Interviewer: The surface to be covered is a patch of helices, loops and short stretches of strand on a bacterial GCN5-related N-acetyltransferase, and the binder is a 75-residue minibinder.

The target sequence is: MMEWHWLPFQELSTVQLYAAMQLRQRVFVLEQTCVFQDADGIDLHSWHGLGYLPNGELGAYARIVPPGQAFHLPSIGRVVTAPELRGKSAGYELMQQAMAQTARLFPGHDVKIGAQAHLQRFYSRFGFQPVGELYDEDGISHIHMIAPAAP

The starting binder is: DEILLFILRSFIEDYEEKAEGMSEEDRKRYKKKFERKLKRIIRDALSFGYSKEEIKEVMKKMKGKQAKLVKKYLQ

Backbone model:
Amino acid sequence: MMEWHWLPFQELSTVQLYAAMQLRQRVFVLEQTCVFQDADGIDLHSWHGLGYLPNGELGAYARIVPPGQAFHLPSIGRVVTAPELRGKSAGYELMQQAMAQTARLFPGHDVKIGAQAHLQRFYSRFGFQPVGELYDEDGISHIHMIAPAAP
Amino acid sequence: DEILLFILRSFIEDYEEKAEGMSEEDRKRYKKKFERKLKRIIRDALSFGYSKEEIKEVMKKMKGKQAKLVKKYLQ
Repeated sequence: MMEWHWLPFQELSTVQLYAAMQLRQRVFVLEQTCVFQDADGIDLHSWHGLGYLPNGELGAYARIVPPGQAFHLPSIGRVVTAPELRGKSAGYELMQQAMAQTARLFPGHDVKIGAQAHLQRFYSRFGFQPVGELYDEDGISHIHMIAPAAP
Repeated sequence: DEILLFILRSFIEDYEEKAEGMSEEDRKRYKKKFERKLKRIIRDALSFGYSKEEIKEVMKKMKGKQAKLVKKYLQ
């Protein structure tokens, strides 16, 4: 159970921004060894979701990307949980929060993501269905997925 | 899950096929890249809805050396 804050970029404190970037780098760069431009400018236009553990550490993060940035639909990206939360329901909590917040920000909009193909089962629990074919990105199979707007 | 098995099997088979034709030096570099991506796939799966037990069932359908590499990243 985490305490959630959803903030547009301009409302993040410097400490909140640092914590978000630190967690993203810890997982994507250090652990997964992905060499890419993580801070890609889309952060400036996004809402940042910060899930805090009771001890004050950041346990989970995602960003909500508005329509017209990644896709014509709103999107959720940079989905990450702290490594010490593996095997616990942190990923489900994160996505439940992100889907709820996306529906508040962009009511009536379907949501589109570019998902790593091995995570299709996970995203399908939130209404995402694959669209199109598998594509390769940096040697890892991906697929676009769309979830219909919340009722 | 059949999706994870398909993705892992395809990923490993592609590695094995391509590595066969490489020089010893190229094979070393390619193996390092392969292991990084394998680690990413396994740790993402553990973060997002797969149990260690489910991944162990997938490992039973892999060659022993590659299953050992997968096991390394289940911790």

How do the two meet?

Designer: Mostly through the binder's second helix, which runs from the target's D138 and I140, past Q32 and H118, to a largely nonpolar spot around V79, L119 and F122. The binder's first helix rests against target residues A117, H118 and Q120, and its third reaches the target's R121. Every structure here, and every gain, loss or tie, is a computed estimate and not a measurement. Each variant carries one or more swaps in the binder and is compared with the incumbent, the best design so far.

Interviewer: Evaluate D44T+F48Y: better binder, worse binder, or equivalent?

Designer: A better binder, by prediction, and it becomes the incumbent. Both swaps are in the second helix. D44 hydrogen-bonds to the target's Q32 and Q116, whereas T44 leans on Q32 and hydrogen-bonds to H118. Y48 keeps most of the phenylalanine's packing, including target residues L119 and F122, and adds hydrogen bonds to the backbone of V79 and T81. Shedding a partly enclosed charge could help, as could the ring's new hydroxyl, but neither swap is tested alone.

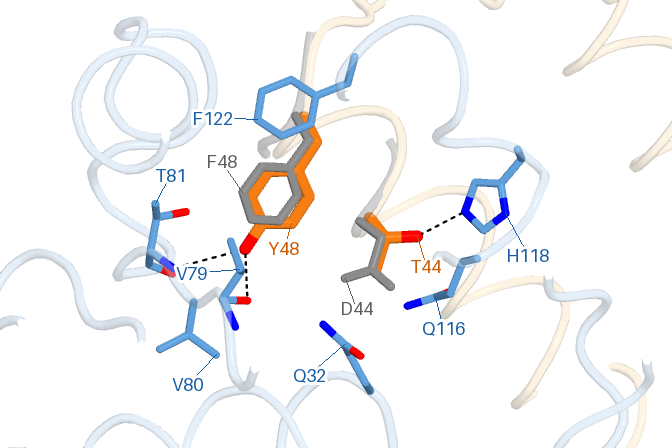
D44T+F48Y, with old side chains in gray, new ones in orange and target residues, including Q32, V79, T81 and H118, in blue. Here and below, any dashes link polar atoms that lie close in one sampled model; the text counts only contacts that most of the models share.

Interviewer: In the computational model, does A45S tighten or loosen the complex?

Designer: It tightens the modelled complex and is carried forward. The contacts don't say why: alanine and serine at this second-helix position both just graze the target's H118 and L119.

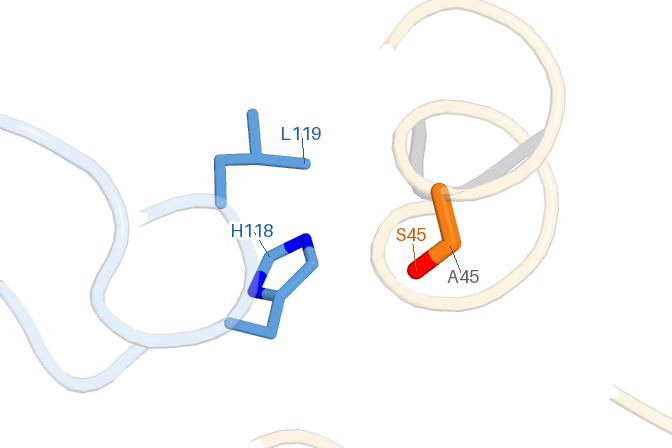
A45S beside the target's H118 and L119.

Interviewer: Would K33R+K37R+S47E outcompete the incumbent for the target?

Designer: Yes, it is predicted to, and it takes over. Along the second helix, position 33 has no lasting contact either way. R37 keeps the lysine's hydrogen bond to the target's D138 backbone and its packing against G139 and I140, but lacks its salt bridge to D138. Position 47 trades a hydrogen bond to the target's R86 for one to T81. The gain belongs to the three swaps as a group.

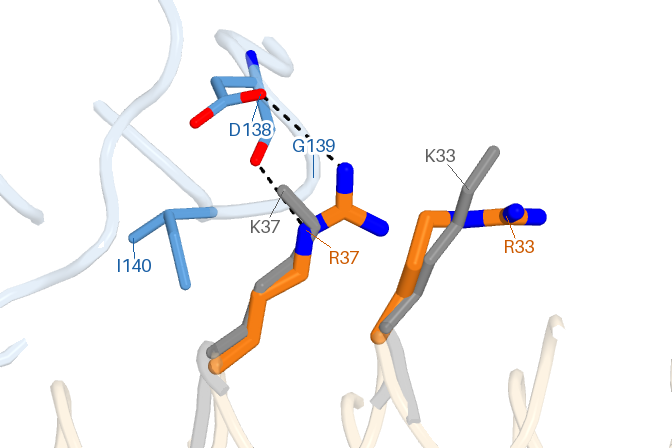
K33R and K37R, with target residues D138, G139 and I140.

Interviewer: How do you rate E47R: better, worse or equivalent?

Designer: A worse binder in the prediction, so E47 stays. Arginine keeps the hydrogen bond to the target's T81 and adds a salt bridge to E31 and hydrogen bonds to the backbone of T81 and A82. Those contacts don't explain a loss. Perhaps they fail to repay the cost of pinning down a long side chain and stripping away its water.

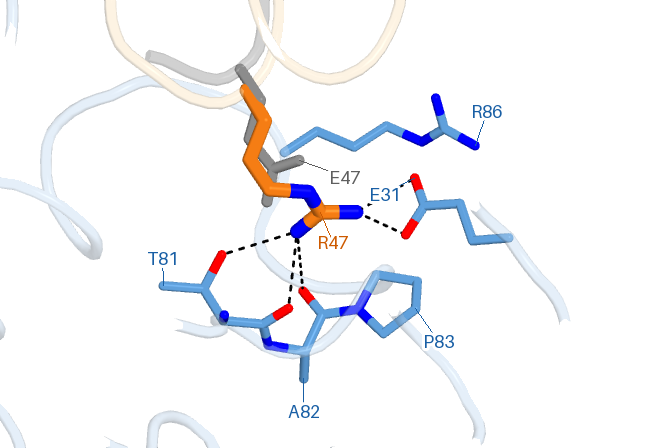
E47R among target residues E31, T81, A82 and R86.

Interviewer: Does K71E tighten or loosen the modelled complex?

Designer: Neither; it comes out about the same, and the incumbent stands. Position 71 is in the binder's fourth helix and has no stable contact with the target, which probably explains why reversing its charge matters so little.

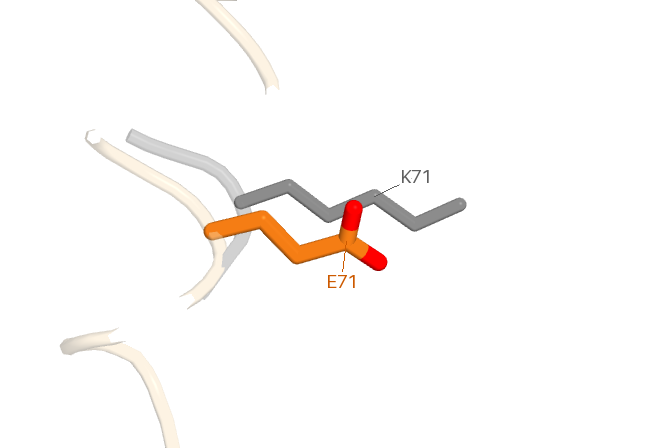
K71E, with no target residue near enough to be drawn.

Interviewer: Would E54Q beat the incumbent to the target?

Designer: No, it is predicted to lose by a wide margin. E54, in the binder's third helix, forms a salt bridge with the target's R121. Glutamine is nearly the same shape but neutral, and it hardly reaches that arginine. Since this is the only swap, the negative charge appears to be what counts.

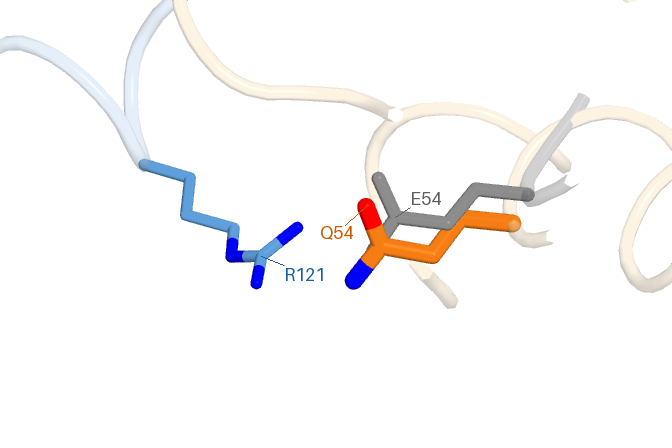
E54Q next to the target's R121.

Interviewer: Evaluate Y48Q: better, worse or equivalent?

Designer: A far worse binder, as computed. The incumbent's Y48 lies against the target's L119 and F122, while with glutamine the binder has no reliable placement, so there are no new contacts to describe. I infer that a flexible, polar side chain cannot replace a broad ring on that nonpolar surface.

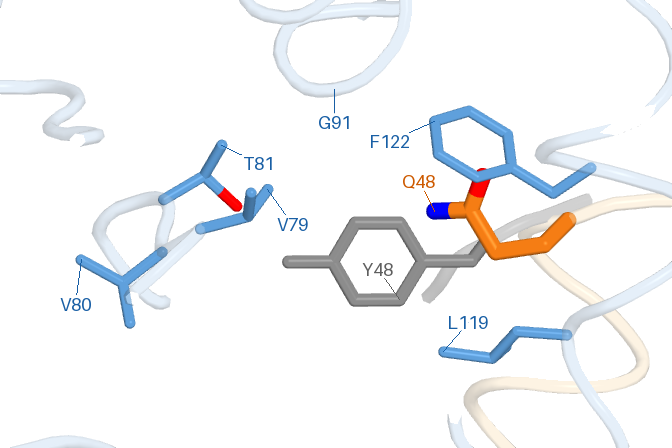
Y48Q with target residues V79, T81, L119 and F122.

Interviewer: In the model, is the complex tighter or looser with I3E+F11L?

Designer: The modelled complex is looser, and both first-helix swaps are dropped. E3 still rests on the target's Q120, as isoleucine does. F11 skims the target's G139 and I140, and L11 skims only G139. Losing nonpolar surface may be the cost, but these small contact changes don't identify which swap is responsible.

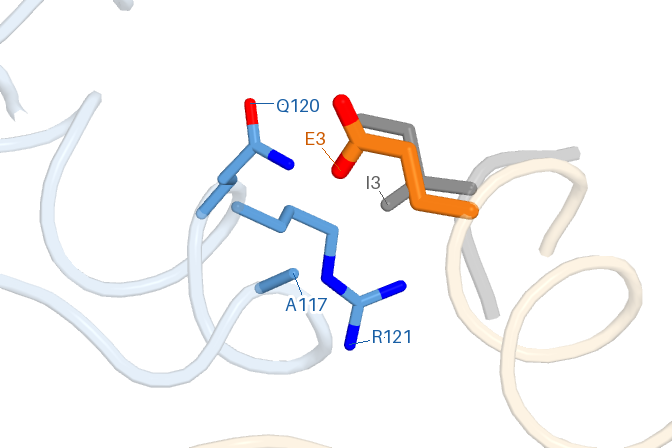
I3E near target residues A117, Q120 and R121.

Interviewer: Would E47K outcompete the incumbent?

Designer: No, the prediction has it losing. Glutamate offers a hydrogen bond to the target's T81. Lysine keeps that, also packs against T81, bonds to its backbone and forms a salt bridge with E31. As with arginine, a positive side chain here adds contacts without improving the design.

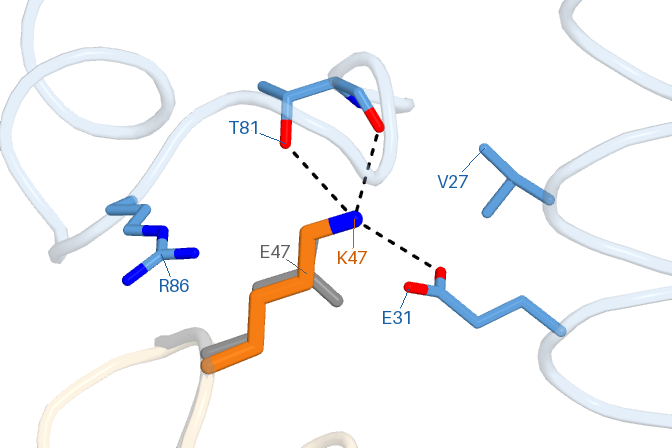
E47K with target residues V27, E31, T81 and R86.

Interviewer: And E47K+G49A: better binder, worse binder, or equivalent?

Designer: Predicted to be better, and it is the new incumbent. K47 makes the same contacts as in the previous variant, and A49 keeps the glycine's backbone hydrogen bond to the target's R121. The binder's L46 and Y50 gain backbone hydrogen bonds to the target's K88. Since E47K alone loses, G49A is what makes the difference in this background. Alanine favors a helix more than glycine does, so it may steady the end of the second helix.

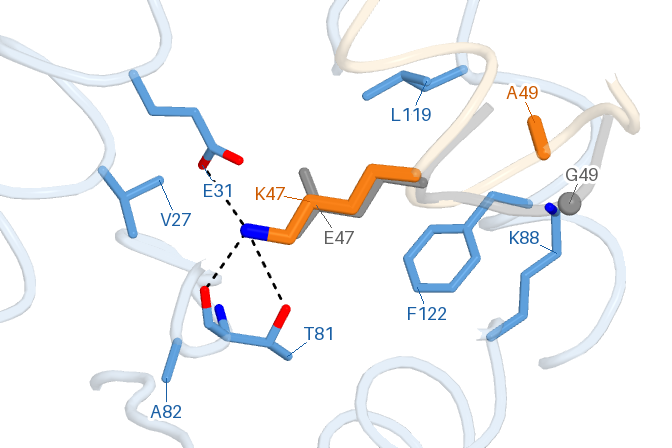
E47K+G49A with target residues E31, T81, K88 and F122.

Interviewer: Does Y48L+A49I+E54D tighten or loosen the computed complex?

Designer: It loosens the computed complex greatly, leaving no dependable pose. In the incumbent, Y48 covers the target's L119 and F122, while A49 and E54 both engage R121. This variant removes the ring, puts a branched side chain at the helix end and shortens the acid. Any of those could hurt, and they cannot be separated here.

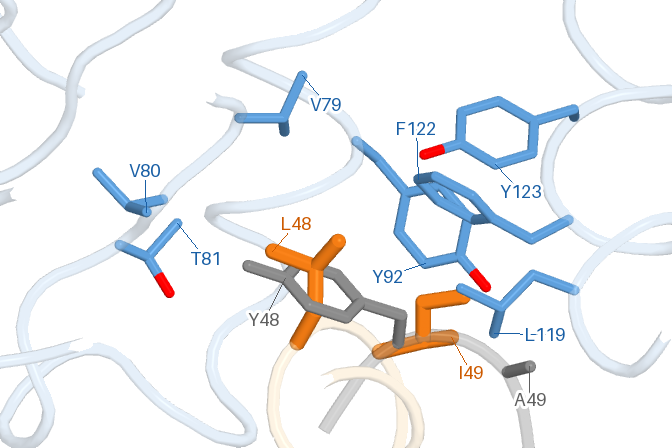
Y48L and A49I with target residues V79, L119, F122 and Y123.

Interviewer: Would I7H+F11Q+S51E win the target from the incumbent?

Designer: No, it is expected to lose. In the first helix, H7 keeps the isoleucine's contacts with the target's A117 and H118 and adds L134, while Q11 turns a glancing touch on G139 into a hydrogen bond to its backbone. In the loop after the second helix, E51 makes a salt bridge with the target's K88, which serine only brushes. The new contacts don't account for the decline, though making two nonpolar residues polar might weaken the binder's own packing.

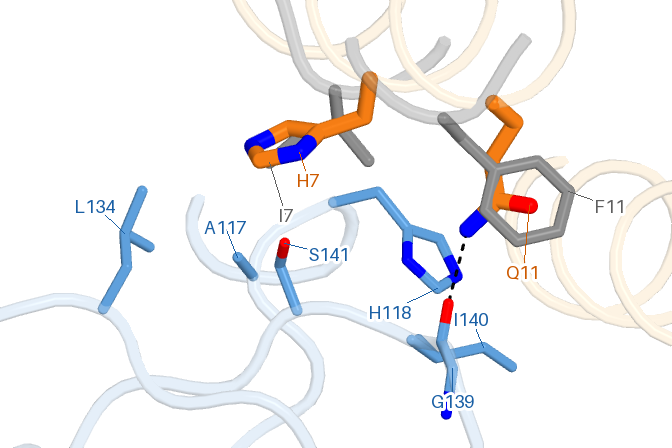
I7H and F11Q with target residues A117, H118, L134 and G139.

Interviewer: Evaluate I3Y+F11N+Y48V: better, worse or equivalent?

Designer: Far worse by prediction, with no trustworthy binding pose. The incumbent has I3 against the target's Q120, F11 just reaching G139, and Y48 on L119 and F122. Valine is much smaller than tyrosine, and the result fits the other variants lacking a ring at 48, but the first-helix swaps may contribute too.

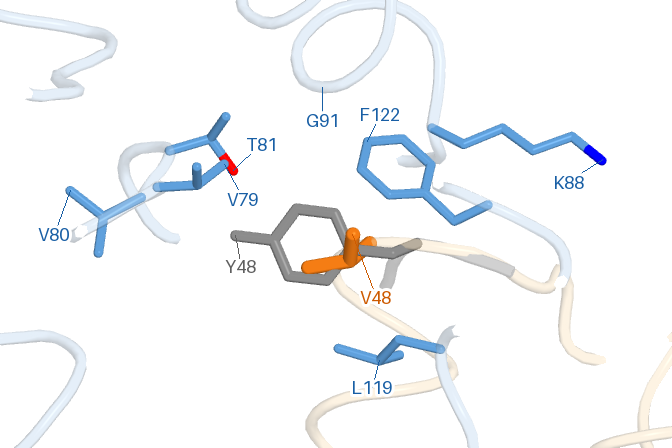
Y48V with target residues V79, G91, L119 and F122.

Interviewer: In the model, does D1Q tighten or loosen the complex?

Designer: Neither; the modelled complex holds about as well, so D1 stays. In the incumbent this terminal aspartate has only a marginal contact with the target's R121, and glutamine has no persistent contact. Unlike E54, this acid seems dispensable.

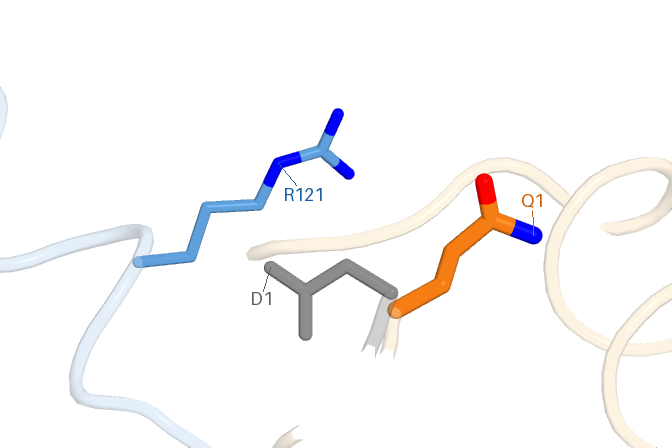
D1Q and the target's R121.

Interviewer: Would R40H+A49W outcompete the incumbent?

Designer: No, it is predicted to fall behind. H40 keeps the arginine's packing on the target's Q32, C34 and I140, but gives up a salt bridge to D138 and hydrogen-bonds to Q116 instead of Q32. W49 replaces a backbone hydrogen bond to the target's R121 with packing on R121, F122 and R125. The binder's Y50 and E54 lose their hold on R121, while D1 and I3 pick it up. The bulky tryptophan may be disturbing that arginine, although either swap could cause the loss.

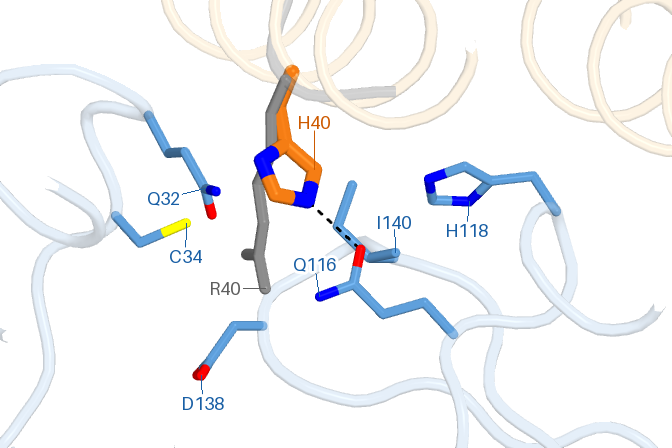
R40H with target residues Q32, C34, Q116, D138 and I140.

Interviewer: Is D1E+Y50K+E54V a better binder, a worse one, or equivalent?

Designer: A far worse one in the prediction, and its placement is uncertain. In the incumbent, D1 grazes the target's R121, the loop residue Y50 packs against it, and E54 pairs with its charge. Valine cannot make that salt bridge, and K50 could put a positive charge near the arginine. That agrees with E54Q, without isolating any one swap.

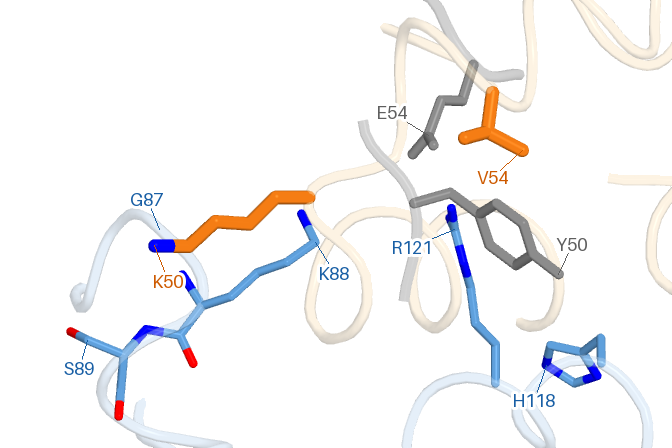
Y50K and E54V, with the variant laid onto the earlier design's pose near target residues K88, H118 and R121.

Interviewer: Which design is best overall?

Designer: The incumbent established by E47K+G49A. Relative to the start it carries K33R+K37R+D44T+A45S+S47K+F48Y+G49A, and it is predicted to bind far better, with a confidently modelled interface.

Its sequence is: DEILLFILRSFIEDYEEKAEGMSEEDRKRYKKRFERRLKRIIRTSLKYAYSKEEIKEVMKKMKGKQAKLVKKYLQ

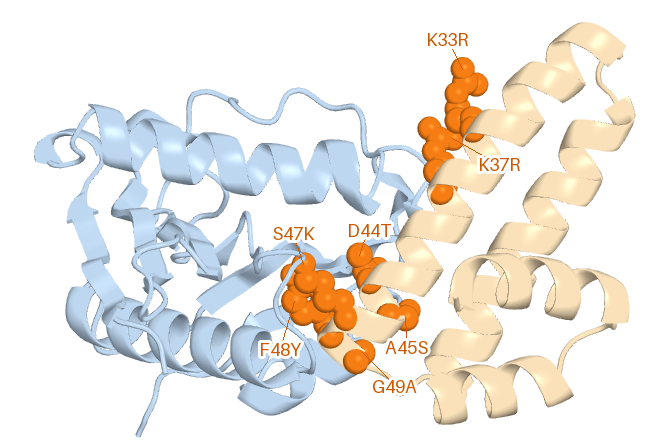
The whole final complex, with the target in pale blue, the binder in pale orange and side chains that differ from the start as orange spheres.

Interviewer: What does this target want from a binder?

Designer: The predictions most clearly favor an aromatic ring at binder position 48, against the target's L119 and F122, and a glutamate at 54, paired with the target's R121. Nearby they favor alanine at 49 and a small serine at 45, with Y50 retained against R121.

The rest of the best design's interface has less direct support, since those residues change in groups or not at all. T44 meets the target's Q32 and H118, R37 and R40 engage D138, and the binder's isoleucines at 3, 7 and 41 supply nonpolar packing. K47 reaches the target's E31 and T81, but comes out ahead only alongside A49.

The predictions argue against removing the ring at 48 or the charge at 54 and, more tentatively, against bulk at 49 or polar replacements along the first helix. Nor do they favor adding a salt bridge or hydrogen bond for its own sake, because several variants gain one and still lose.